Client: The target is a GIY-YIG nuclease family protein from unclassified Lachnospiraceae, possibly just one domain of it.

Target sequence: MNLSPNCFVDETIKHPDKVIDKLNKGKLLKGYYLVSYNDALGRLEIISSRMFLQKYFREQTYKVTALLKTQDDAFEYVRCICELSYKKYNEFKAWETIENTVQAEIKAIFDGENE

Starting minibinder: KLSKKAKKALKKKMKKAGKKFGKLPSFIEFFHDNGDDDDDEAEDAFLLFLYKLVLRLAEKFGDDN

Structure prediction before any mutation:
């Protein structure tokens, strides 16, 4: 799996490509959460990094859209995408929202939760 | 921590949030550790997150009466 150019990555992760490379190799990593869009099923998937110890998870194709350090951050990211999706399209259109929303707008909504 | 009865009640409330938003949980999945007791806390947190999300969207974007 690879990070997309528009992936929402926690700023404290200095080498996100190395994190992904370790997951692809089946190394145990804790404390990372991926959000991926499953185009075949039309759903967002939140994946704890530990799941990639399993070969089944490493063999899947992913559209990774976020790499985060906590479960709550992953939930908050999904909330942001869902709210933007309904605001812009009046329905669940997660991939269209991810493709057509500027990262700064996503980040502003994401960070506004922390006030 | 959610009891089994509370989890069932939350799932029913989410379905009754309307046709438009009651299906939203089927569009979101969480794959987490399922080996030990720690997975109950993660699953409870996810269920609560989904419930709050459905209600929030229904309040913000719901048109049906």
């Amino acid at each position: 799996m690879n990070l997309s150019p528009n992936c929402f990555v926690d700023e404290t992760i200095k080498h996100p490509d190395k994190v992904i490379d370790k997951l692809n190799k089946g190394k145990l990593l804790k404390g990372y959460y991926l959000v991926s869009y499953n185009d075949a099923l039309g759903r967002l998937e939140i994946i704890s990094s530990r799941m990639f110890l399993q070969k089944y998870f490493r063999e899947q194709t992913y559209k990774v859209t976020a790499l985060l350090k906590t479960q709550d951050d992953a939930f908050e990211y999904v909330r942001c995408i869902c709210e933007l999706s309904y605001k812009k399209y009046n329905e669940f259109k997660a991939w269209e929202t991810i493709e057509n929303t500027v990262q700064a707008e996503i980040k502003a909504i994401f960070d506004g939760e922390n006030e | 921590k959610l009891s089994k009865k509370a989890k069932k009640a939350l799932k029913k409330k989410m379905k009754k949030a309307g046709k438009k938003f009651g299906k939203l949980p089927s569009f979101i999945e969480f794959f987490h550790d399922n080996g030990d007791d720690d997975d109950d806390e993660a699953e409870d947190a996810f269920l609560l997150f989904l419930y709050k999300l459905v209600l929030r969207l229904a309040e913000k974007f719901g048109d049906d009466n």

What does the site look like?

Consultant: It is an exposed strand beside a helix. The binder's strand pairs with target L44, I46 and S48 through backbone hydrogen bonds, while its second helix lies along target F75, V78, C82, E83 and Y86. All structures and binding outcomes here are computed, with nothing measured in the laboratory.

Client: What does A6->E + F31->Y + D33->E do to the binder?

Consultant: Predicted affinity is about unchanged. Position 6, in the first helix, stays off the target. On the strand, Y31 hydrogen-bonds to target E45 but loses phenylalanine's contact with target M51. In the following loop, E33 preserves the salt bridge to target R50. The starting design remains the incumbent, the best so far.

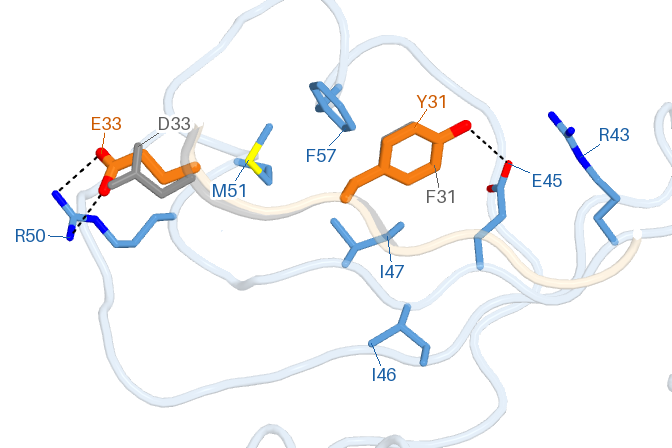
F31->Y and D33->E near target E45, I47, R50 and M51, with old side chains gray, new ones orange and target residues blue. Throughout, dashed lines are the polar contacts of just the one model drawn; a bond that most other predictions lack is treated as absent in the text.

Client: And K20->I + F21->K + L57->E?

Consultant: This is expected to reduce affinity sharply. All three original residues rest against target Y86, and K20 also hydrogen-bonds to target N90. Afterwards, positions 20 and 21 disengage, E57 only grazes Y86, and binder R56 loses its salt bridge to target E83. Stripping nonpolar cover from Y86 probably hurts, though no single substitution can be blamed.

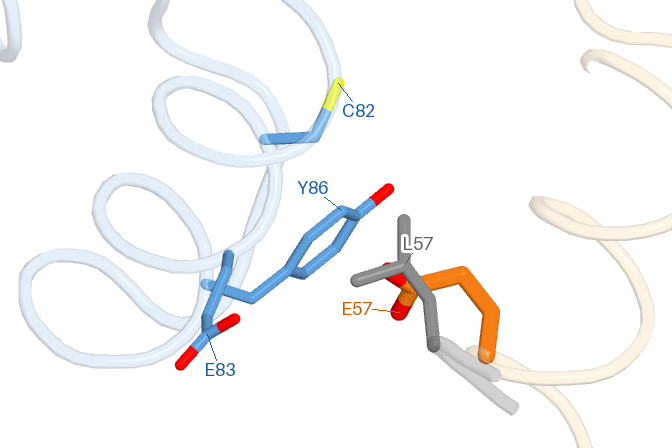
L57->E beside target C82, E83 and Y86.

Client: How about F27->K + E29->R + F46->H?

Consultant: The calculation has no real preference. Positions 27 and 29 keep their backbone bonds to the target strand, although R29 puts a positive charge beside target R43. In the second helix, H46 retains little of phenylalanine's contact with target F75. The intact strand pairing may explain the tolerance.

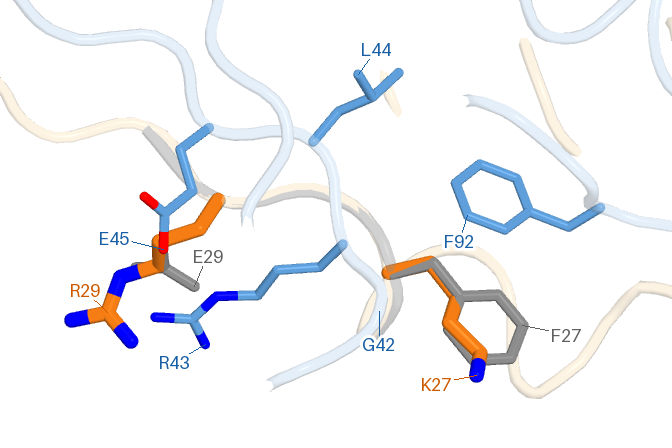
E29->R and F27->K near target R43, L44, E45 and F92.

Client: What comes of F27->Y + I28->K + F31->V?

Consultant: It is far inferior by the score, and no reliable bound structure emerges. In the incumbent, I28 sits against target V78, and F31 spreads over target I47, M51 and F57. A charge at the first spot or a smaller side chain at the second could be costly, but their effects cannot be separated.

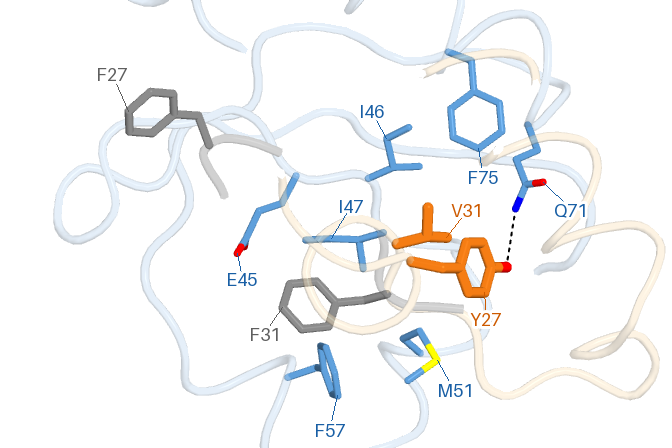
F31->V and F27->Y with target I47, M51, F57 and F75.

Client: What about K20->Q alone?

Consultant: Affinity is expected to stay much the same. Glutamine keeps the hydrogen bond to target N90 while giving up lysine's packing there and on Y86, so that packing seems dispensable.

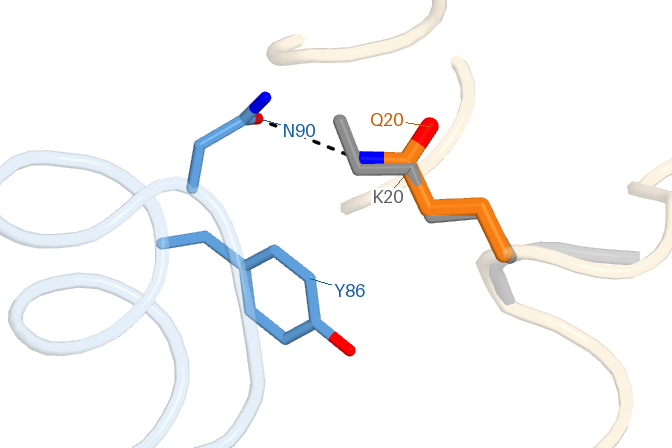
K20->Q beside target Y86 and N90.

Client: And F27->K by itself?

Consultant: The score is essentially level. This loop residue still bonds through its backbone to target L44, and lysine, with its long carbon chain, still touches target F92. An aromatic ring appears unnecessary here.

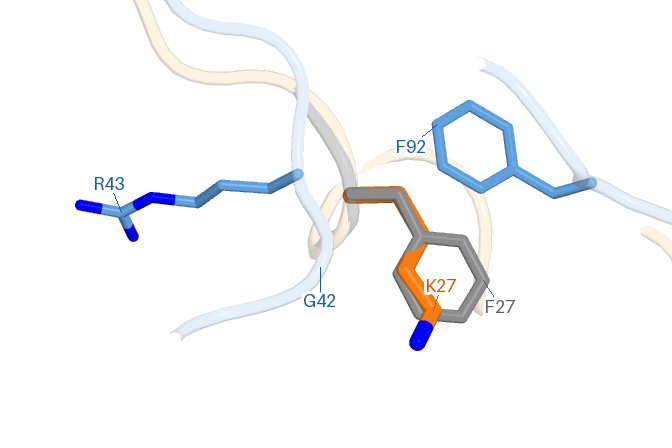
F27->K near target G42, R43 and F92.

Client: How does R56->D fare?

Consultant: It is neither favored nor disfavored. In the second helix, R56 forms a salt bridge with target E83 but lies near positive target R79. Aspartate loses the bridge and faces E83 with a like charge, while binder F61 gains contact with E83. Arginine's attraction and repulsion may roughly cancel, though the contacts do not fully explain the tie.

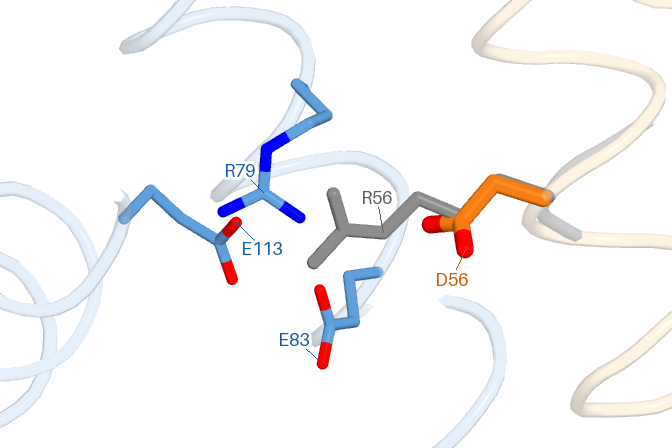
R56->D among target R79, E83 and E113.

Client: What happens with L24->V + E29->D + L53->N?

Consultant: The calculation strongly disfavors it and cannot place the binder with confidence. The original loop L24 touches target F92, E29 lies against target R43, and helical L53 covers target R79 and C82. Aspartate generally suits strands poorly, and asparagine makes a nonpolar contact polar, so there are several possible causes.

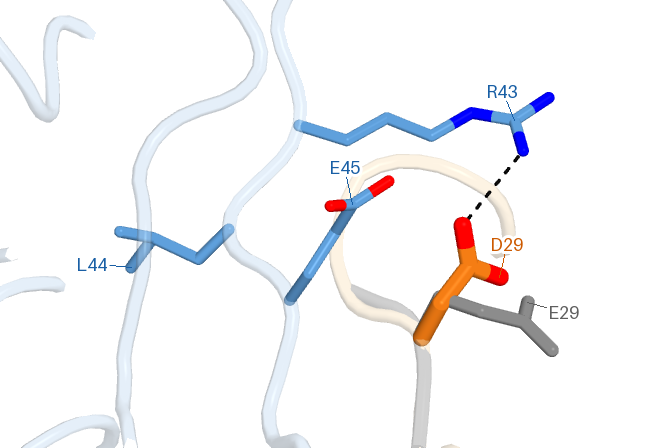
E29->D by target R43, L44 and E45.

Client: Does F31->L make a difference?

Consultant: Hardly any, by the score. Leucine keeps the backbone bonds and the packing on target I47 and M51, while losing target E45 and F57. The ring's wider reach is apparently optional.

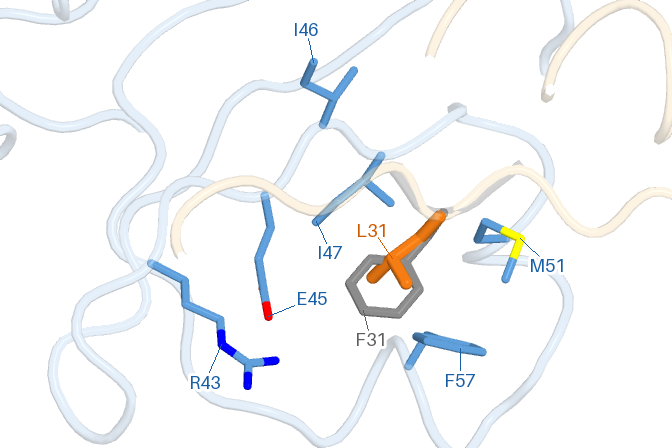
F31->L near target E45, I47, M51 and F57.

Client: What of A42->S + F49->Q + L53->H?

Consultant: A large drop in affinity is expected, and the binding arrangement becomes uncertain. A42 only brushes target Q71, but F49 covers target F75 and V78, and L53 continues that stripe to C82. Making the helix face polar plausibly undermines its fit against this greasy surface.

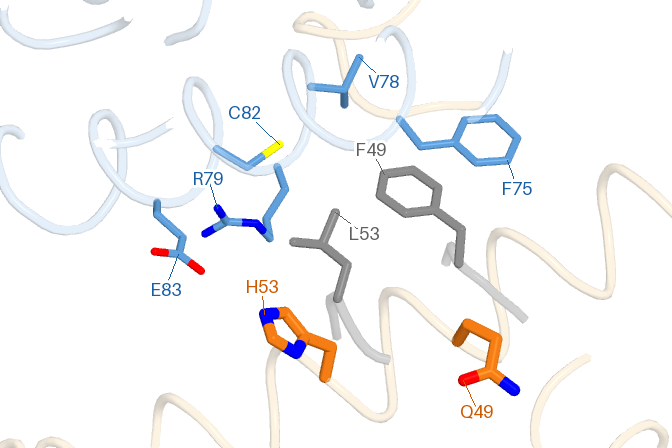
L53->H and F49->Q, overlaid on the earlier design's pose, near target F75, V78, R79 and C82.

Client: And F21->I + F31->K + D33->P?

Consultant: This is expected to enhance affinity, and it becomes the incumbent. I21 still touches target Y86. K31 gives up target M51 and F57 but keeps I47 and forms a salt bridge with E45. P33 trades its predecessor's salt bridge for packing on target R50 and M51, while binder D39 takes over pairing with R50. Binder E29 also gains a bridge to target R43, although L57 loses target C82. Better charge matching may be responsible, but the credit belongs to the set.

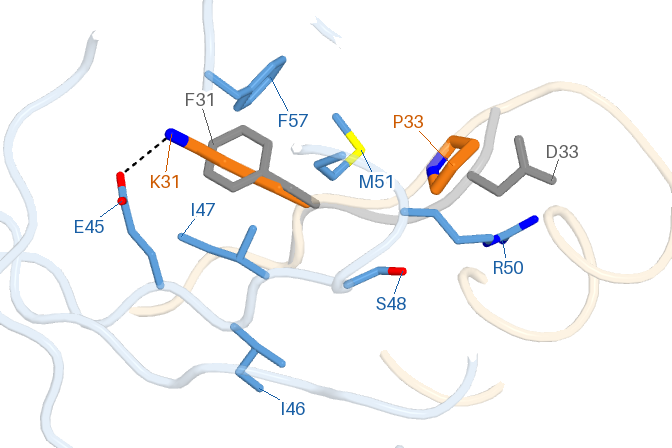
F31->K and D33->P near target E45, I47, R50 and M51.

Client: From that design, what does E29->D + F46->M + L57->A do?

Consultant: It is heavily disfavored, with no dependable model of the complex. The substitutions shorten the side chain that reaches target R43, remove a ring from target F75, and shrink the contact with target E83 and Y86. Any of these could contribute.

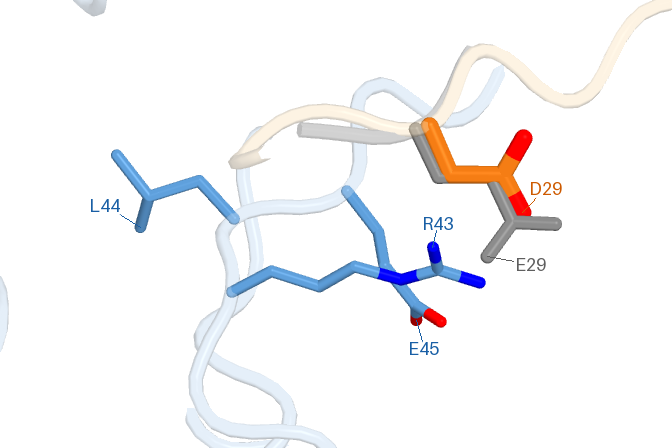
E29->D alongside target R43, L44 and E45.

Client: How about K23->F + F27->D + H32->V?

Consultant: It ties with the incumbent in the calculation, so nothing carries forward. Loop residue K23 has no lasting target contact, whereas F23 reaches target F92 as binder L24 leaves it. D27 keeps its backbone bond and its contact with F92, and position 32 stays peripheral. Gains and losses could be offsetting each other.

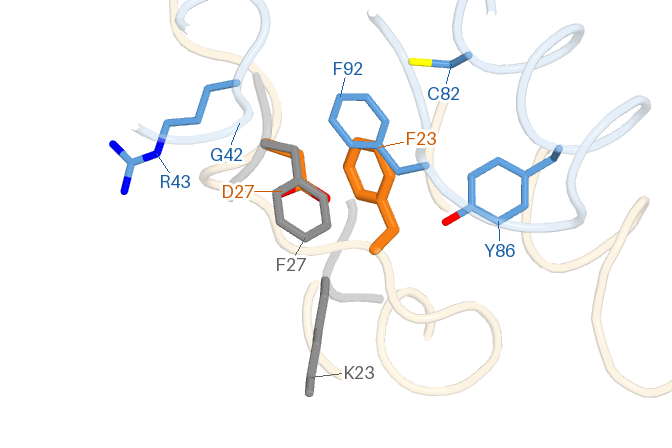
F27->D and K23->F near target R43, C82, Y86 and F92.

Client: What about I28->V + K31->E + A45->V?

Consultant: The design is inferior by the score. V28 still meets target V78, and position 45 still only skims target Q71 and F75. E31 adds contact with target F57 but loses the salt bridge to E45. An acid beside that glutamate is a reasonable suspect, though it is not tested alone.

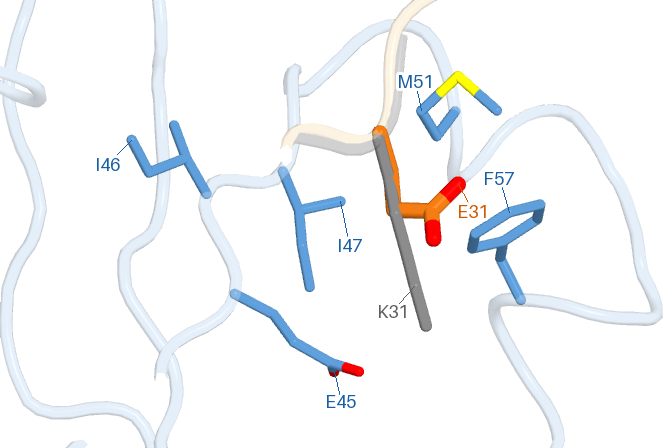
K31->E near target E45, I47 and F57.

Client: And F30->W + H32->W + L57->R?

Consultant: Expected affinity falls steeply, and no convincing bound pose remains. On the strand, F30 nestles among target Y33, I46, Q71 and F75, where tryptophan may be too large. However, the design also adds bulk at 32 and replaces the leucine against target Y86 with a charge, so the cause is unresolved.

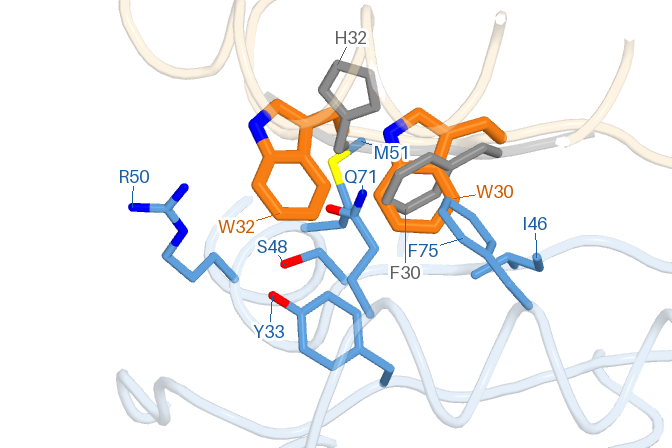
F30->W and H32->W with target Y33, I46, S48, M51 and F75.

Client: What does A42->E give?

Consultant: There is no appreciable change in predicted affinity. Where alanine lightly touches target Q71, glutamate hydrogen-bonds to target Y33. Such a bond at the rim may gain little over bonding to water.

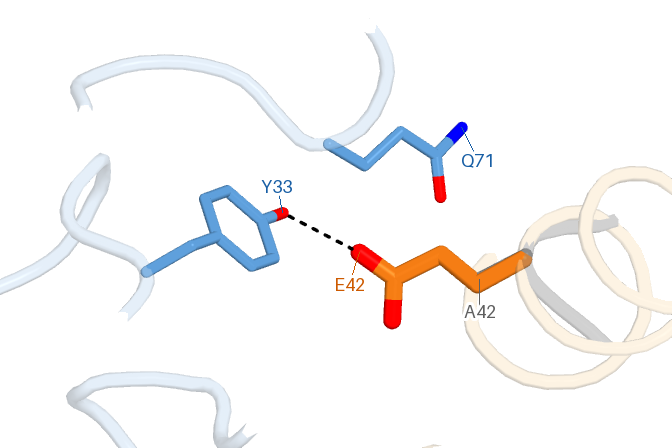
A42->E near target Y33 and Q71.

Client: What about K23->F on its own?

Consultant: The calculation favors it, making this the new incumbent. In place of a disengaged lysine, the ring packs against target C82, Y86 and F92, probably shielding that nonpolar patch from water. Binder I28 gains target L44 and F92, and I21 gains a backbone hydrogen bond to Y86, while some contacts go, including binder L24 on F92. In the earlier combination F23 reaches only F92, so the accompanying substitutions may mask its benefit there.

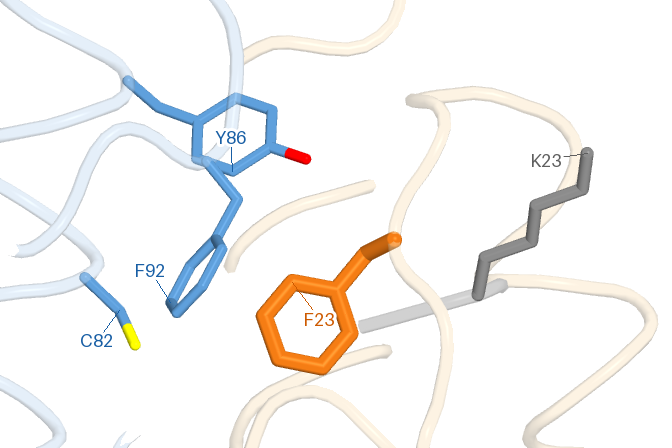
K23->F beside target C82, Y86 and F92.

Client: And L57->Y?

Consultant: That is expected to reduce affinity greatly. Leucine contacts target C82, E83 and Y86, but tyrosine keeps only E83. Binder F23 also loses Y86, and I28 loses L44 and F92, suggesting that the larger ring disturbs the whole cluster. Together with the designs carrying glutamate, alanine or arginine here, this points to a need for leucine's size and nonpolar shape.

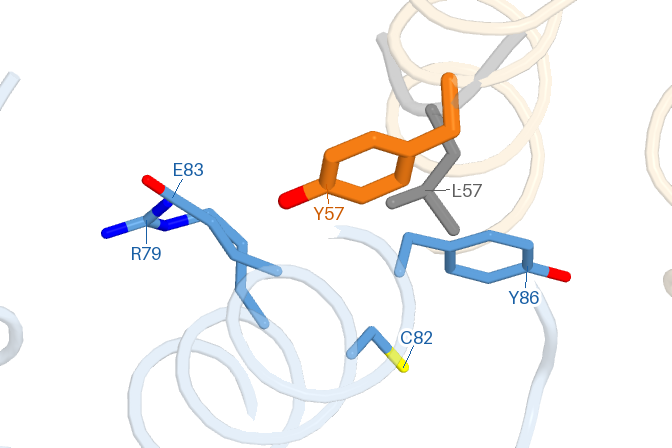
L57->Y near target R79, C82, E83 and Y86.

Client: Which design is best overall?

Consultant: The one carrying F21->I + K23->F + F31->K + D33->P. It is far superior to the start by the score, and its interface is predicted with confidence.

Final sequence: KLSKKAKKALKKKMKKAGKKIGFLPSFIEFKHPNGDDDDDEAEDAFLLFLYKLVLRLAEKFGDDN

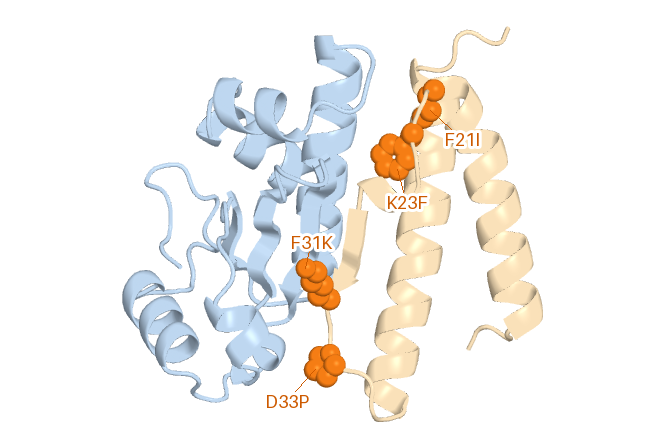
The final complex, with the target pale blue, the binder pale orange and side chains that differ from the start as orange spheres.

Client: So what does this target want from a binder?

Consultant: The predictions favor a strand paired through binder positions 27, 29 and 31 with target L44, I46 and S48, backed by a fitted nonpolar surface. The clearest evidence supports phenylalanine at 23 and leucine at 57, both against target C82 and Y86. Binder I28, F30, F49 and L53 extend that surface over target F75, V78 and their neighbors, though the case for them rests on combined substitutions.

Around this core, the favored design pairs binder E29, K31 and D39 with target R43, E45 and R50, and sets P33 against target R50 and M51. Positions 20, 27, 42 and 56 tolerate varied side chains, and 31 also accepts phenylalanine, tyrosine or leucine.

The predictions argue against tyrosine at 57. More tentatively, they disfavor charged or tiny residues there, polar ones at 28, 49 and 53, tryptophan at 30, aspartate at 29 and glutamate at 31.